The target is large ribosomal subunit protein bL25 from Blochmannia.

Target sequence: MLIIKAILRTEIKKSITRKIRKNGGCPAVIYNKNKSPNINVQLSNKDLSHPENVHYFLKNNKVQILINNEFTITAKIQDVQYHPYKSNIIHIDFIHITTQSRS

Starting minibinder sequence: GPKFAITTTIKSPNTVTIEVRLLDDDDDDDDDRVRAVMTRKPDGTAPMDFDPSDKLKSATLNRMIALAMDAAREVMRELEAQQ

Predicted complex (target, then binder):
Amino acid sequence: MLIIKAILRTEIKKSITRKIRKNGGCPAVIYNKNKSPNINVQLSNKDLSHPENVHYFLKNNKVQILINNEFTITAKIQDVQYHPYKSNIIHIDFIHITTQSRS
Amino acid sequence: GPKFAITTTIKSPNTVTIEVRLLDDDDDDDDDRVRAVMTRKPDGTAPMDFDPSDKLKSATLNRMIALAMDAAREVMRELEAQQ
């Protein structure tokens, strides 16, 4: 299962999102089971655009998100927004999948 | 600013539960909390499952998740030091 590096975001203003993208980052949201509240992170477009990762996303929708180089969250890709002219990802929505028993 | 209470419980050598509760002094009977379970795996990864309450604002949730991760890191350091 692919591991994607991410940084937890505590500030979610529009000016911060534009700054993230300008600096080569990709804002992303991890939805909980009930779709609220949301976990906000940023990823690296360099990592996301790597050919092996792009190939993985075409065939698989489950990933591990490594938050702040410490802990992983298992998630499913719900939606990916690509830049129309670049091989960059603008935004990703994830759904958190618990690793414990289902109920 | 807001205050938080953090409770950690070691369920097994590889499983830690963390609960972060939002402390509110305004007579609000709110049970806002984030429950987390961290599992250490043989491959060196440490998956965390988060189960937040429904009414948390996104900014508050992200702070509480960061606190849960800080608590999990401290417990991992303590467990590793005991070995």

All structures and outcomes described here were computed by a predictive model, not measured, and real binding may differ.

The first mutant, L56I/A72E, scored far below the starting design, which served as the initial reference. Binder Leu56, in a loop, had only grazed target Pro37, while Ala72, on the binder's helix, had packed against target Phe71. The model could not place the mutant reliably. A carboxylate beside that aromatic ring may have been costly, although the two replacements were not tested separately.

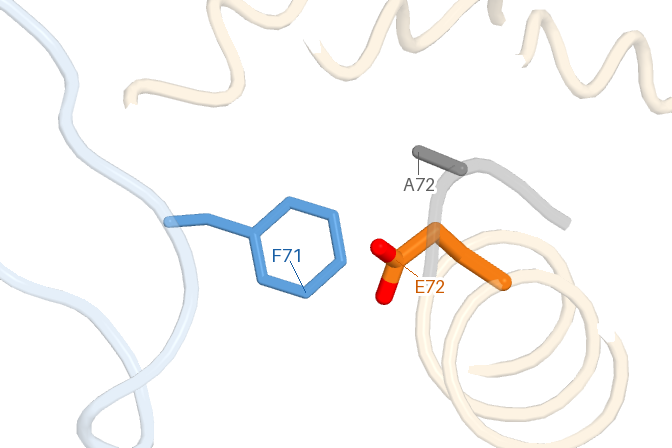
A72E beside target Phe71, with the old side chain in gray, the new one in orange and the target in blue. Only one of the repeated predictions is pictured each time, with dashes for its possible hydrogen bonds; some don't hold up in repeat predictions, and the text doesn't count them.

M48G/A59I was predicted to be strongly deleterious. Met48, on the binder's fourth strand, had lain against target Phe71 and made backbone hydrogen bonds with target Thr72, whereas helical Ala59 had scarcely reached target Thr10. No dependable complex emerged. Glycine removes side-chain packing and makes a strand more flexible, so it could have weakened both roles of position 48.

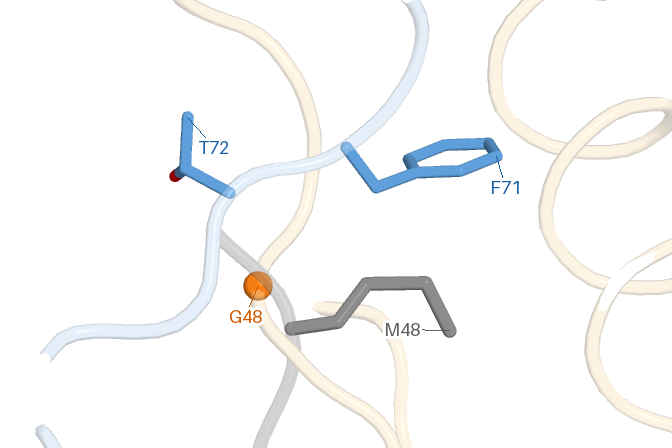
M48G overlaid on the earlier design's pose, with target Phe71 and Thr72.

D51F was expected to enhance affinity and became the reference. Asp51, also on the fourth strand, had made no stable contact with the target. The new phenylalanine rested against target Thr98, Gln100 and Arg102, and neighboring binder Phe50 gained packing with target His96. Even polar residues offer methyl and methylene groups for a ring to cover, which probably explains the benefit.

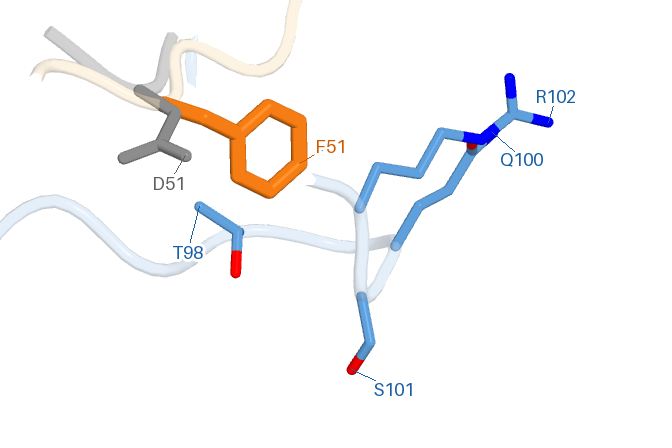
D51F with target Thr98, Gln100, Ser101 and Arg102.

V37R/F50Y/M69F was far less likely to bind, by the model. In the reference, Val37 on the binder's third strand had brushed target Gln100, Phe50 had packed against target Ile73 and His96, and helical Met69 against target Ile67 and Phe71. The mutant added a charge, a hydroxyl and a rigid ring at once, and without a trustworthy pose the cause remained unclear.

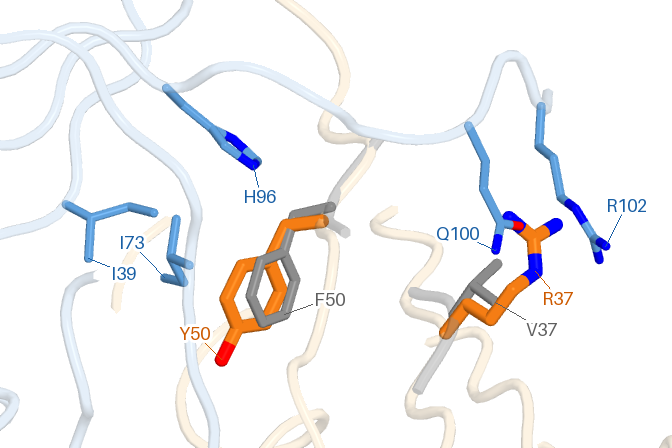
F50Y and V37R overlaid on the earlier pose, with target Ile39, Ile73, His96, Gln100 and Arg102.

D49E/A66H scored far below the reference and had no well-defined binding mode. Binder Asp49, on the fourth strand, had packed against target Thr98 and Thr99, hydrogen bonding to Thr99 and to the backbone of Thr99 and Gln100. Glutamate keeps the charge but carries it farther out, which may have spoiled that geometry. Alternatively, histidine may have been too bulky for helical position 66, where alanine had only skimmed target Leu8.

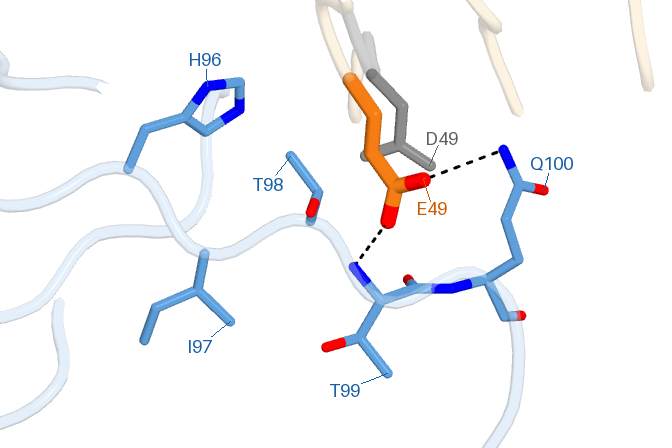
D49E beside the target segment from His96 to Gln100.

A large drop in affinity was expected for A46M/I65M/R73Y. Ala46, on the binder's fourth strand, had contacted target Phe71 and paired with the backbone of Thr72. On the helix, Ile65 had packed against target Leu8 and Ile39, and Arg73 had formed a salt bridge with target Glu70. The mutant's placement was uncertain, but tyrosine cannot supply that positive charge, making the salt bridge one plausible casualty.

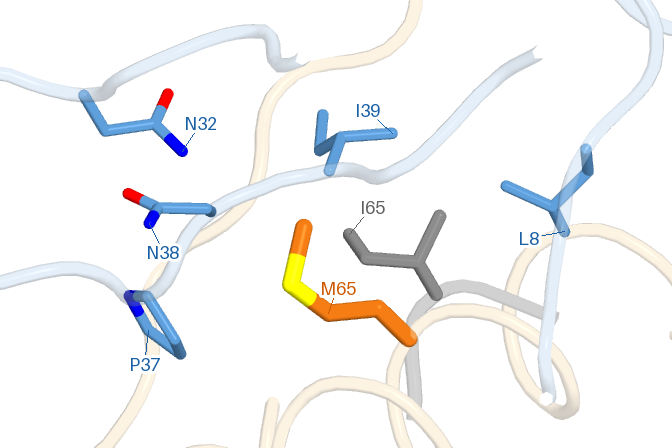
I65M with target Leu8, Asn32, Pro37, Asn38 and Ile39.

F50L/I65V/R73Y was predicted to be highly deleterious, with no reliable complex. It shrank the binder side chain facing target Ile73 and His96, shortened the one facing Leu8 and Ile39, and again removed the charge opposite Glu70. R73Y was shared with the preceding mutant, which cast suspicion on it without isolating its effect.

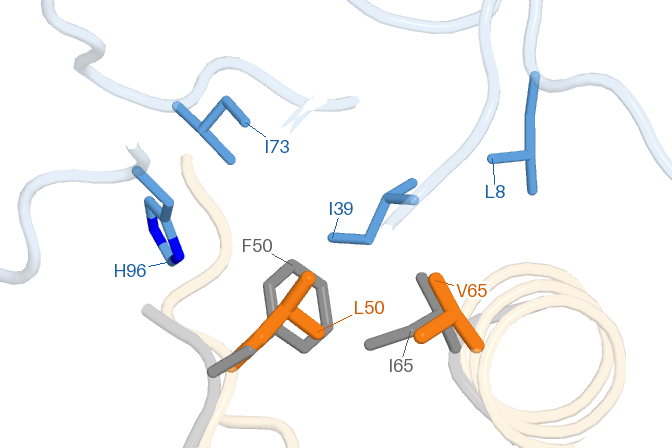
F50L and I65V with target Leu8, Ile39, Ile73 and His96.

By the model, M38R/D49G/N62R was much less likely to bind. Met38, on the binder's third strand, had leaned on target Phe71, Asp49 had held the target loop at Thr99 and Gln100, and helical Asn62 had hydrogen bonded to the backbone of target Asn40. No credible pose was found. Glycine has no side chain to offer the loop, and the long, charged arginines may have fitted poorly into the other sites.

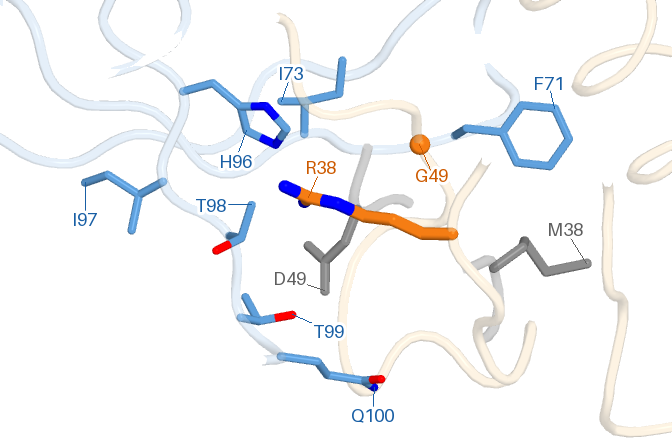
D49G and M38R overlaid on the earlier pose, with target Phe71, Ile73 and His96 to Gln100.

K11R/V37D/I65V scored above the reference, and all three replacements were carried forward. Binder position 11, on the first strand, had no persistent target contact before or after, and Asp37 lost valine's marginal touch with target Gln100. Val65 preserved the packing against target Leu8 and Ile39. Nearby, binder Leu61 gained contact with Ile39, while binder Phe50 lost target His96. The smaller valine may have let the helix settle differently, but these contacts did not clearly explain the gain.

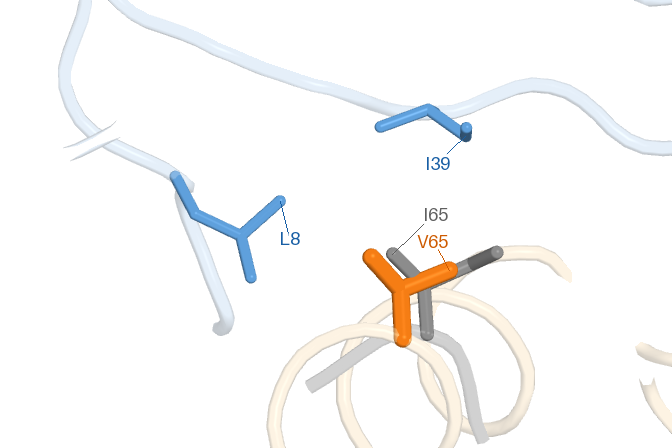
I65V with target Leu8 and Ile39.

F50R/D54M/N62F was expected to reduce affinity sharply, and the model could not settle on a pose. Binder Phe50 had packed against target Ile73, loop residue Asp54 had lightly touched target Ser36 and Pro37, and Asn62 had hydrogen bonded to the backbone of target Arg9 and Asn40. The mutant thus put a charge at a hydrophobic contact and a nonpolar ring at a hydrogen-bonding site, either of which could have been damaging.

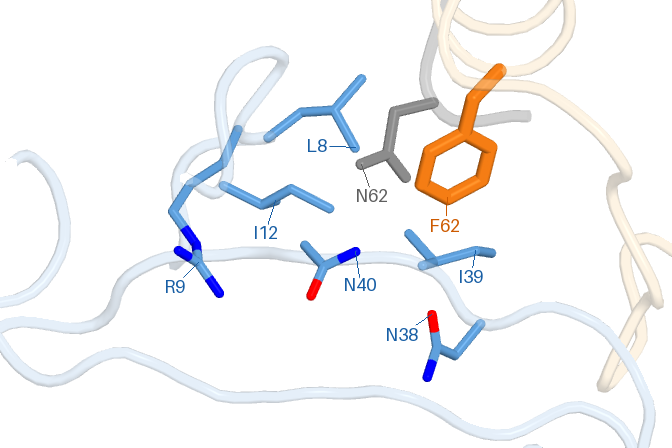
N62F overlaid on the earlier pose, with target Leu8, Arg9, Ile12, Asn38, Ile39 and Asn40.

A46L/F50D fell far below the reference in the prediction. Binder Ala46 had sat against target Phe71 while pairing with Thr72, and Phe50 had covered target Ile73. The new arrangement could not be modelled reliably. Aspartate is costly to strip of water and offers little to a hydrophobic surface, so it was a likely contributor, though the larger leucine may also have mattered.

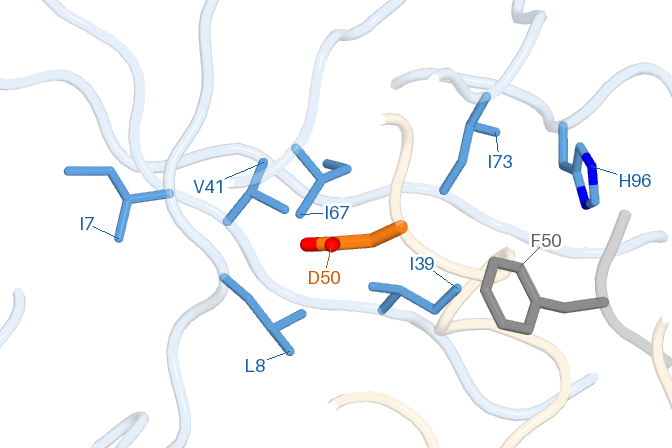
F50D overlaid on the earlier pose, with target residues including Ile39, Ile67, Ile73 and His96.

A46I/P47E was predicted to be beneficial and was adopted as the reference. Binder Ile46 kept the contact with target Phe71 and extended the backbone pairing to Glu70 as well as Thr72. Where Pro47 had hardly met target Thr72, Glu47 hydrogen bonded to Thr72 and Thr74, including the latter's backbone, and packed against Thr72 and Thr99.

Binder Lys41, Thr45 and Met48 gained contacts with target Thr72, Glu70 and Ile73, respectively. Binder Met48 and Ala72 lost their packing on target Phe71, and Val65 lost target Leu8. Branched isoleucine favors strands, whereas proline lacks a backbone NH and distorts them, so together the replacements probably made a better edge for pairing with the target.

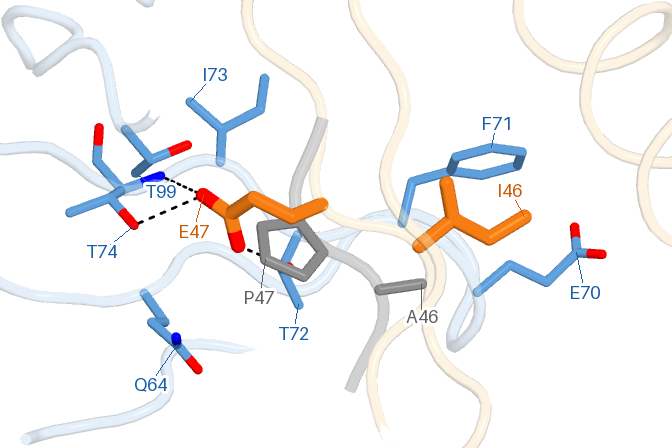
P47E and A46I with target Gln64, Glu70 to Thr74, and Thr99.

F51H was predicted to be neutral and was not kept. Binder Phe51 had by then been packing only against target Thr98, and histidine made just glancing contact with Thr98 and Asn32. The position seemed to tolerate a smaller, more polar ring, suggesting that close packing there was not essential in this background.

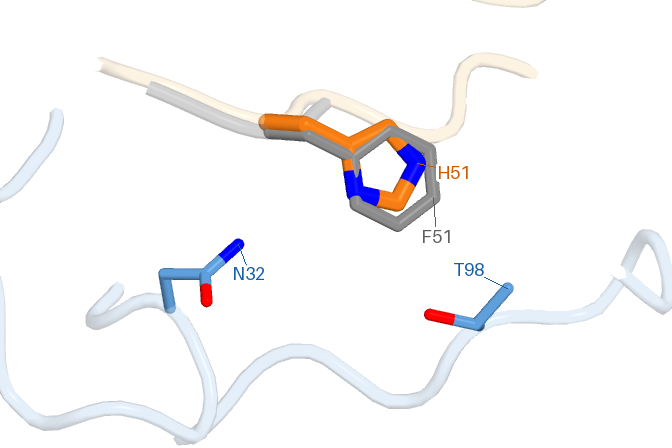
F51H with target Asn32 and Thr98.

F50K/A66S was less likely to bind, by the model. In the current reference, binder Phe50 had nestled among target Ile30, Asn32, Ile39, Ile73 and His96. Lysine instead lay against Thr98 and Gln100, with a backbone hydrogen bond to His96, while binder Phe51 took up contact with Ile39 and Ile73. Ser66 remained marginal, near target Leu8 and Thr10. The charge apparently avoided the hydrophobic pocket, and the neighboring ring may have compensated only partly.

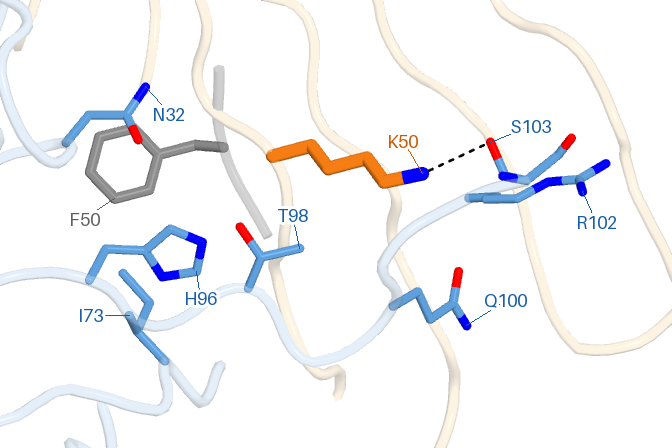
F50K with target residues including Ile73, His96, Thr98 and Gln100.

F50Y alone scored about level with the reference, which was retained. The binder's tyrosine still packed against target Ile39 and His96 and made a hydrogen bond to Asn32 involving the backbone, but lost the packing with Ile30 and Ile73. Binder Asn62 also lost its bond to target Arg9. A ring with a polar tip therefore seemed acceptable, perhaps because the new bond offset the lost contacts.

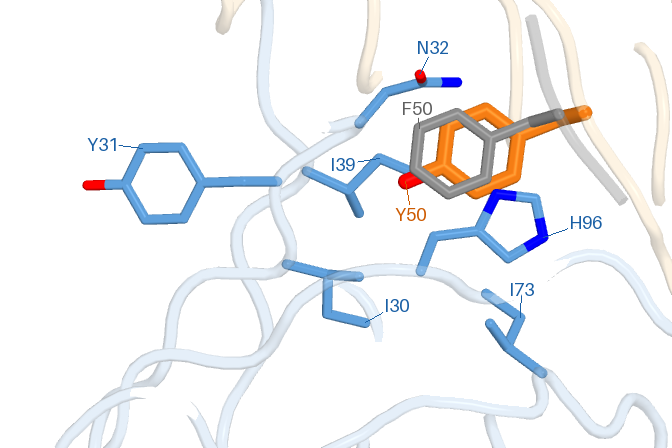
F50Y with target Ile30, Tyr31, Asn32, Ile39, Ile73 and His96.

D37A/A59L/R73K was expected to reduce affinity greatly. Binder Ala37, like the aspartate, only grazed target Gln100, and Leu59 made little contact with target Thr10 and Ile12. Lys73 kept the salt bridge to target Glu70. Elsewhere, binder Met48 and Val65 regained target Phe71 and Leu8, while binder Thr39, Lys41 and Thr45 lost their contacts with target Gln100, Thr72 and Glu70. The binder may have shifted, but the local contacts did not account for so large a decline.

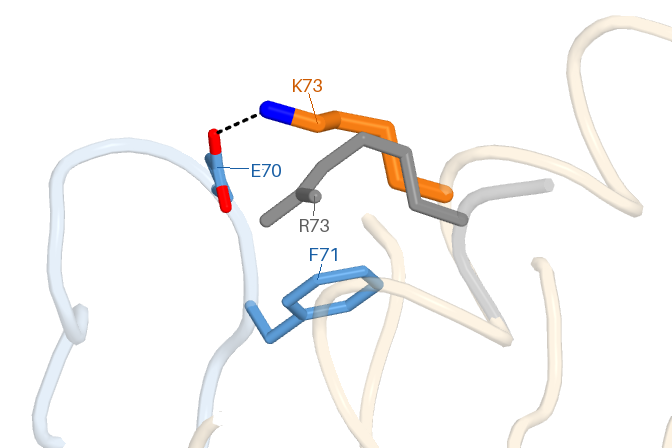
R73K with target Glu70 and Phe71.

The model predicted I46L/D49P to be deleterious. Binder Leu46 kept target Phe71 and the pairing with Thr72, but lost the backbone bond to Glu70. Pro49 sat loosely near target Thr72 and His96, giving up aspartate's hydrogen bonds to His96, Thr99 and Gln100. Binder Thr39, Lys41 and Thr45 again lost their contacts. Both replacements appeared to weaken the fourth strand's hydrogen bonding, and their shares could not be separated.

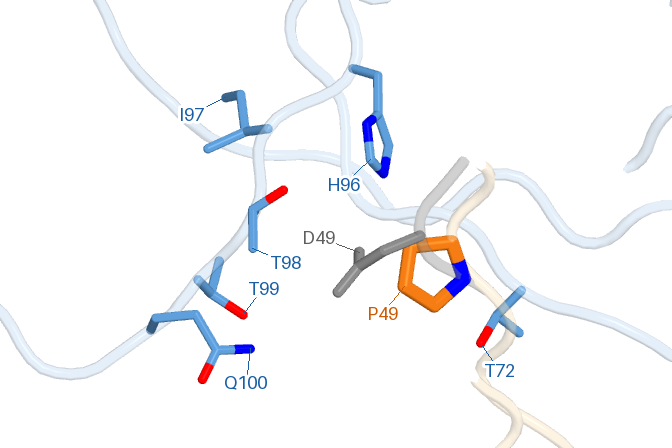
D49P with target Thr72 and His96 to Gln100.

M38F/T39R was expected to leave affinity about unchanged and was set aside. On the binder's third strand, Phe38 packed against target Phe71 as methionine had, while Arg39 lost threonine's hydrogen bond to target Gln100. Binder Glu47 gained bonds to target Thr99 and Gln100 but lost its bond to Thr72, as did binder Lys41. These exchanges may have roughly balanced.

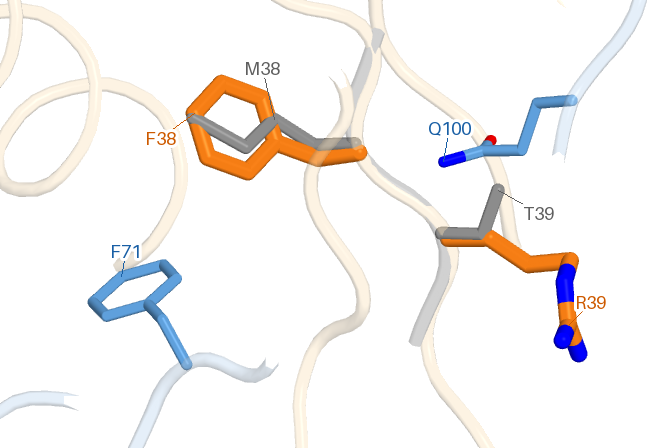
M38F and T39R with target Phe71 and Gln100.

The best design overall carried K11R/V37D/A46I/P47E/D51F/I65V. It scored far above the starting design, and its interface was predicted with confidence.

Final sequence: GPKFAITTTIRSPNTVTIEVRLLDDDDDDDDDRVRADMTRKPDGTIEMDFFPSDKLKSATLNRMVALAMDAAREVMRELEAQQ

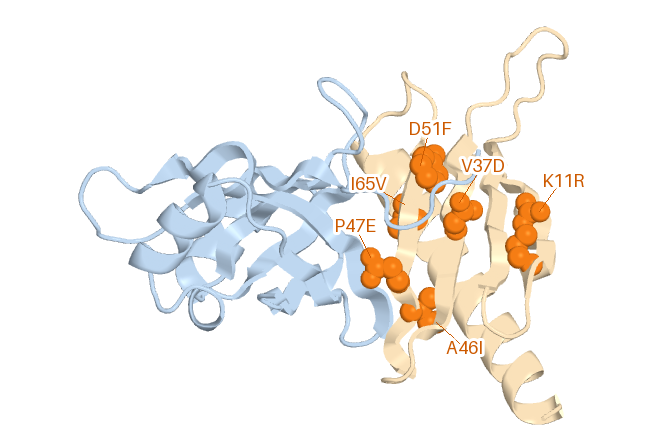
The final complex, with the target in pale blue, the binder in pale orange and side chains that differ from the start as orange spheres.

Against this target, the predictions favored a binder strand that paired with the backbone of target Glu70 and Thr72. Along it, they favored branched Ile46 against target Phe71 together with Glu47 reaching Thr72 and Thr74, a hydrophobic Met48 against Ile73, and a short Asp49 hydrogen bonding to His96, Thr99 and Gln100. Binder position 50 suited an aromatic ring, phenylalanine or tyrosine, near target Ile39 and His96. At position 51, phenylalanine beside target Thr98 outscored aspartate, and histidine did about as well as phenylalanine.

Around that strand, the preferred binder offered nonpolar side chains at position 38 for target Phe71, at 61 and 65 for Ile39, and at 69 for Ile67 and Phe71. It also kept Asn62 for the backbone of target Arg9 and Asn40, and Arg73 opposite Glu70, although a salt bridge there did not by itself secure a good outcome.

The predictions disfavored mutants with glycine or proline in the pairing strand, a charge at binder positions 50 or 72, bulky residues at 59 or 62, or any tested substitute for Asp49 or Arg73. Each of those warnings came from combined replacements, so they are best read as likely risks.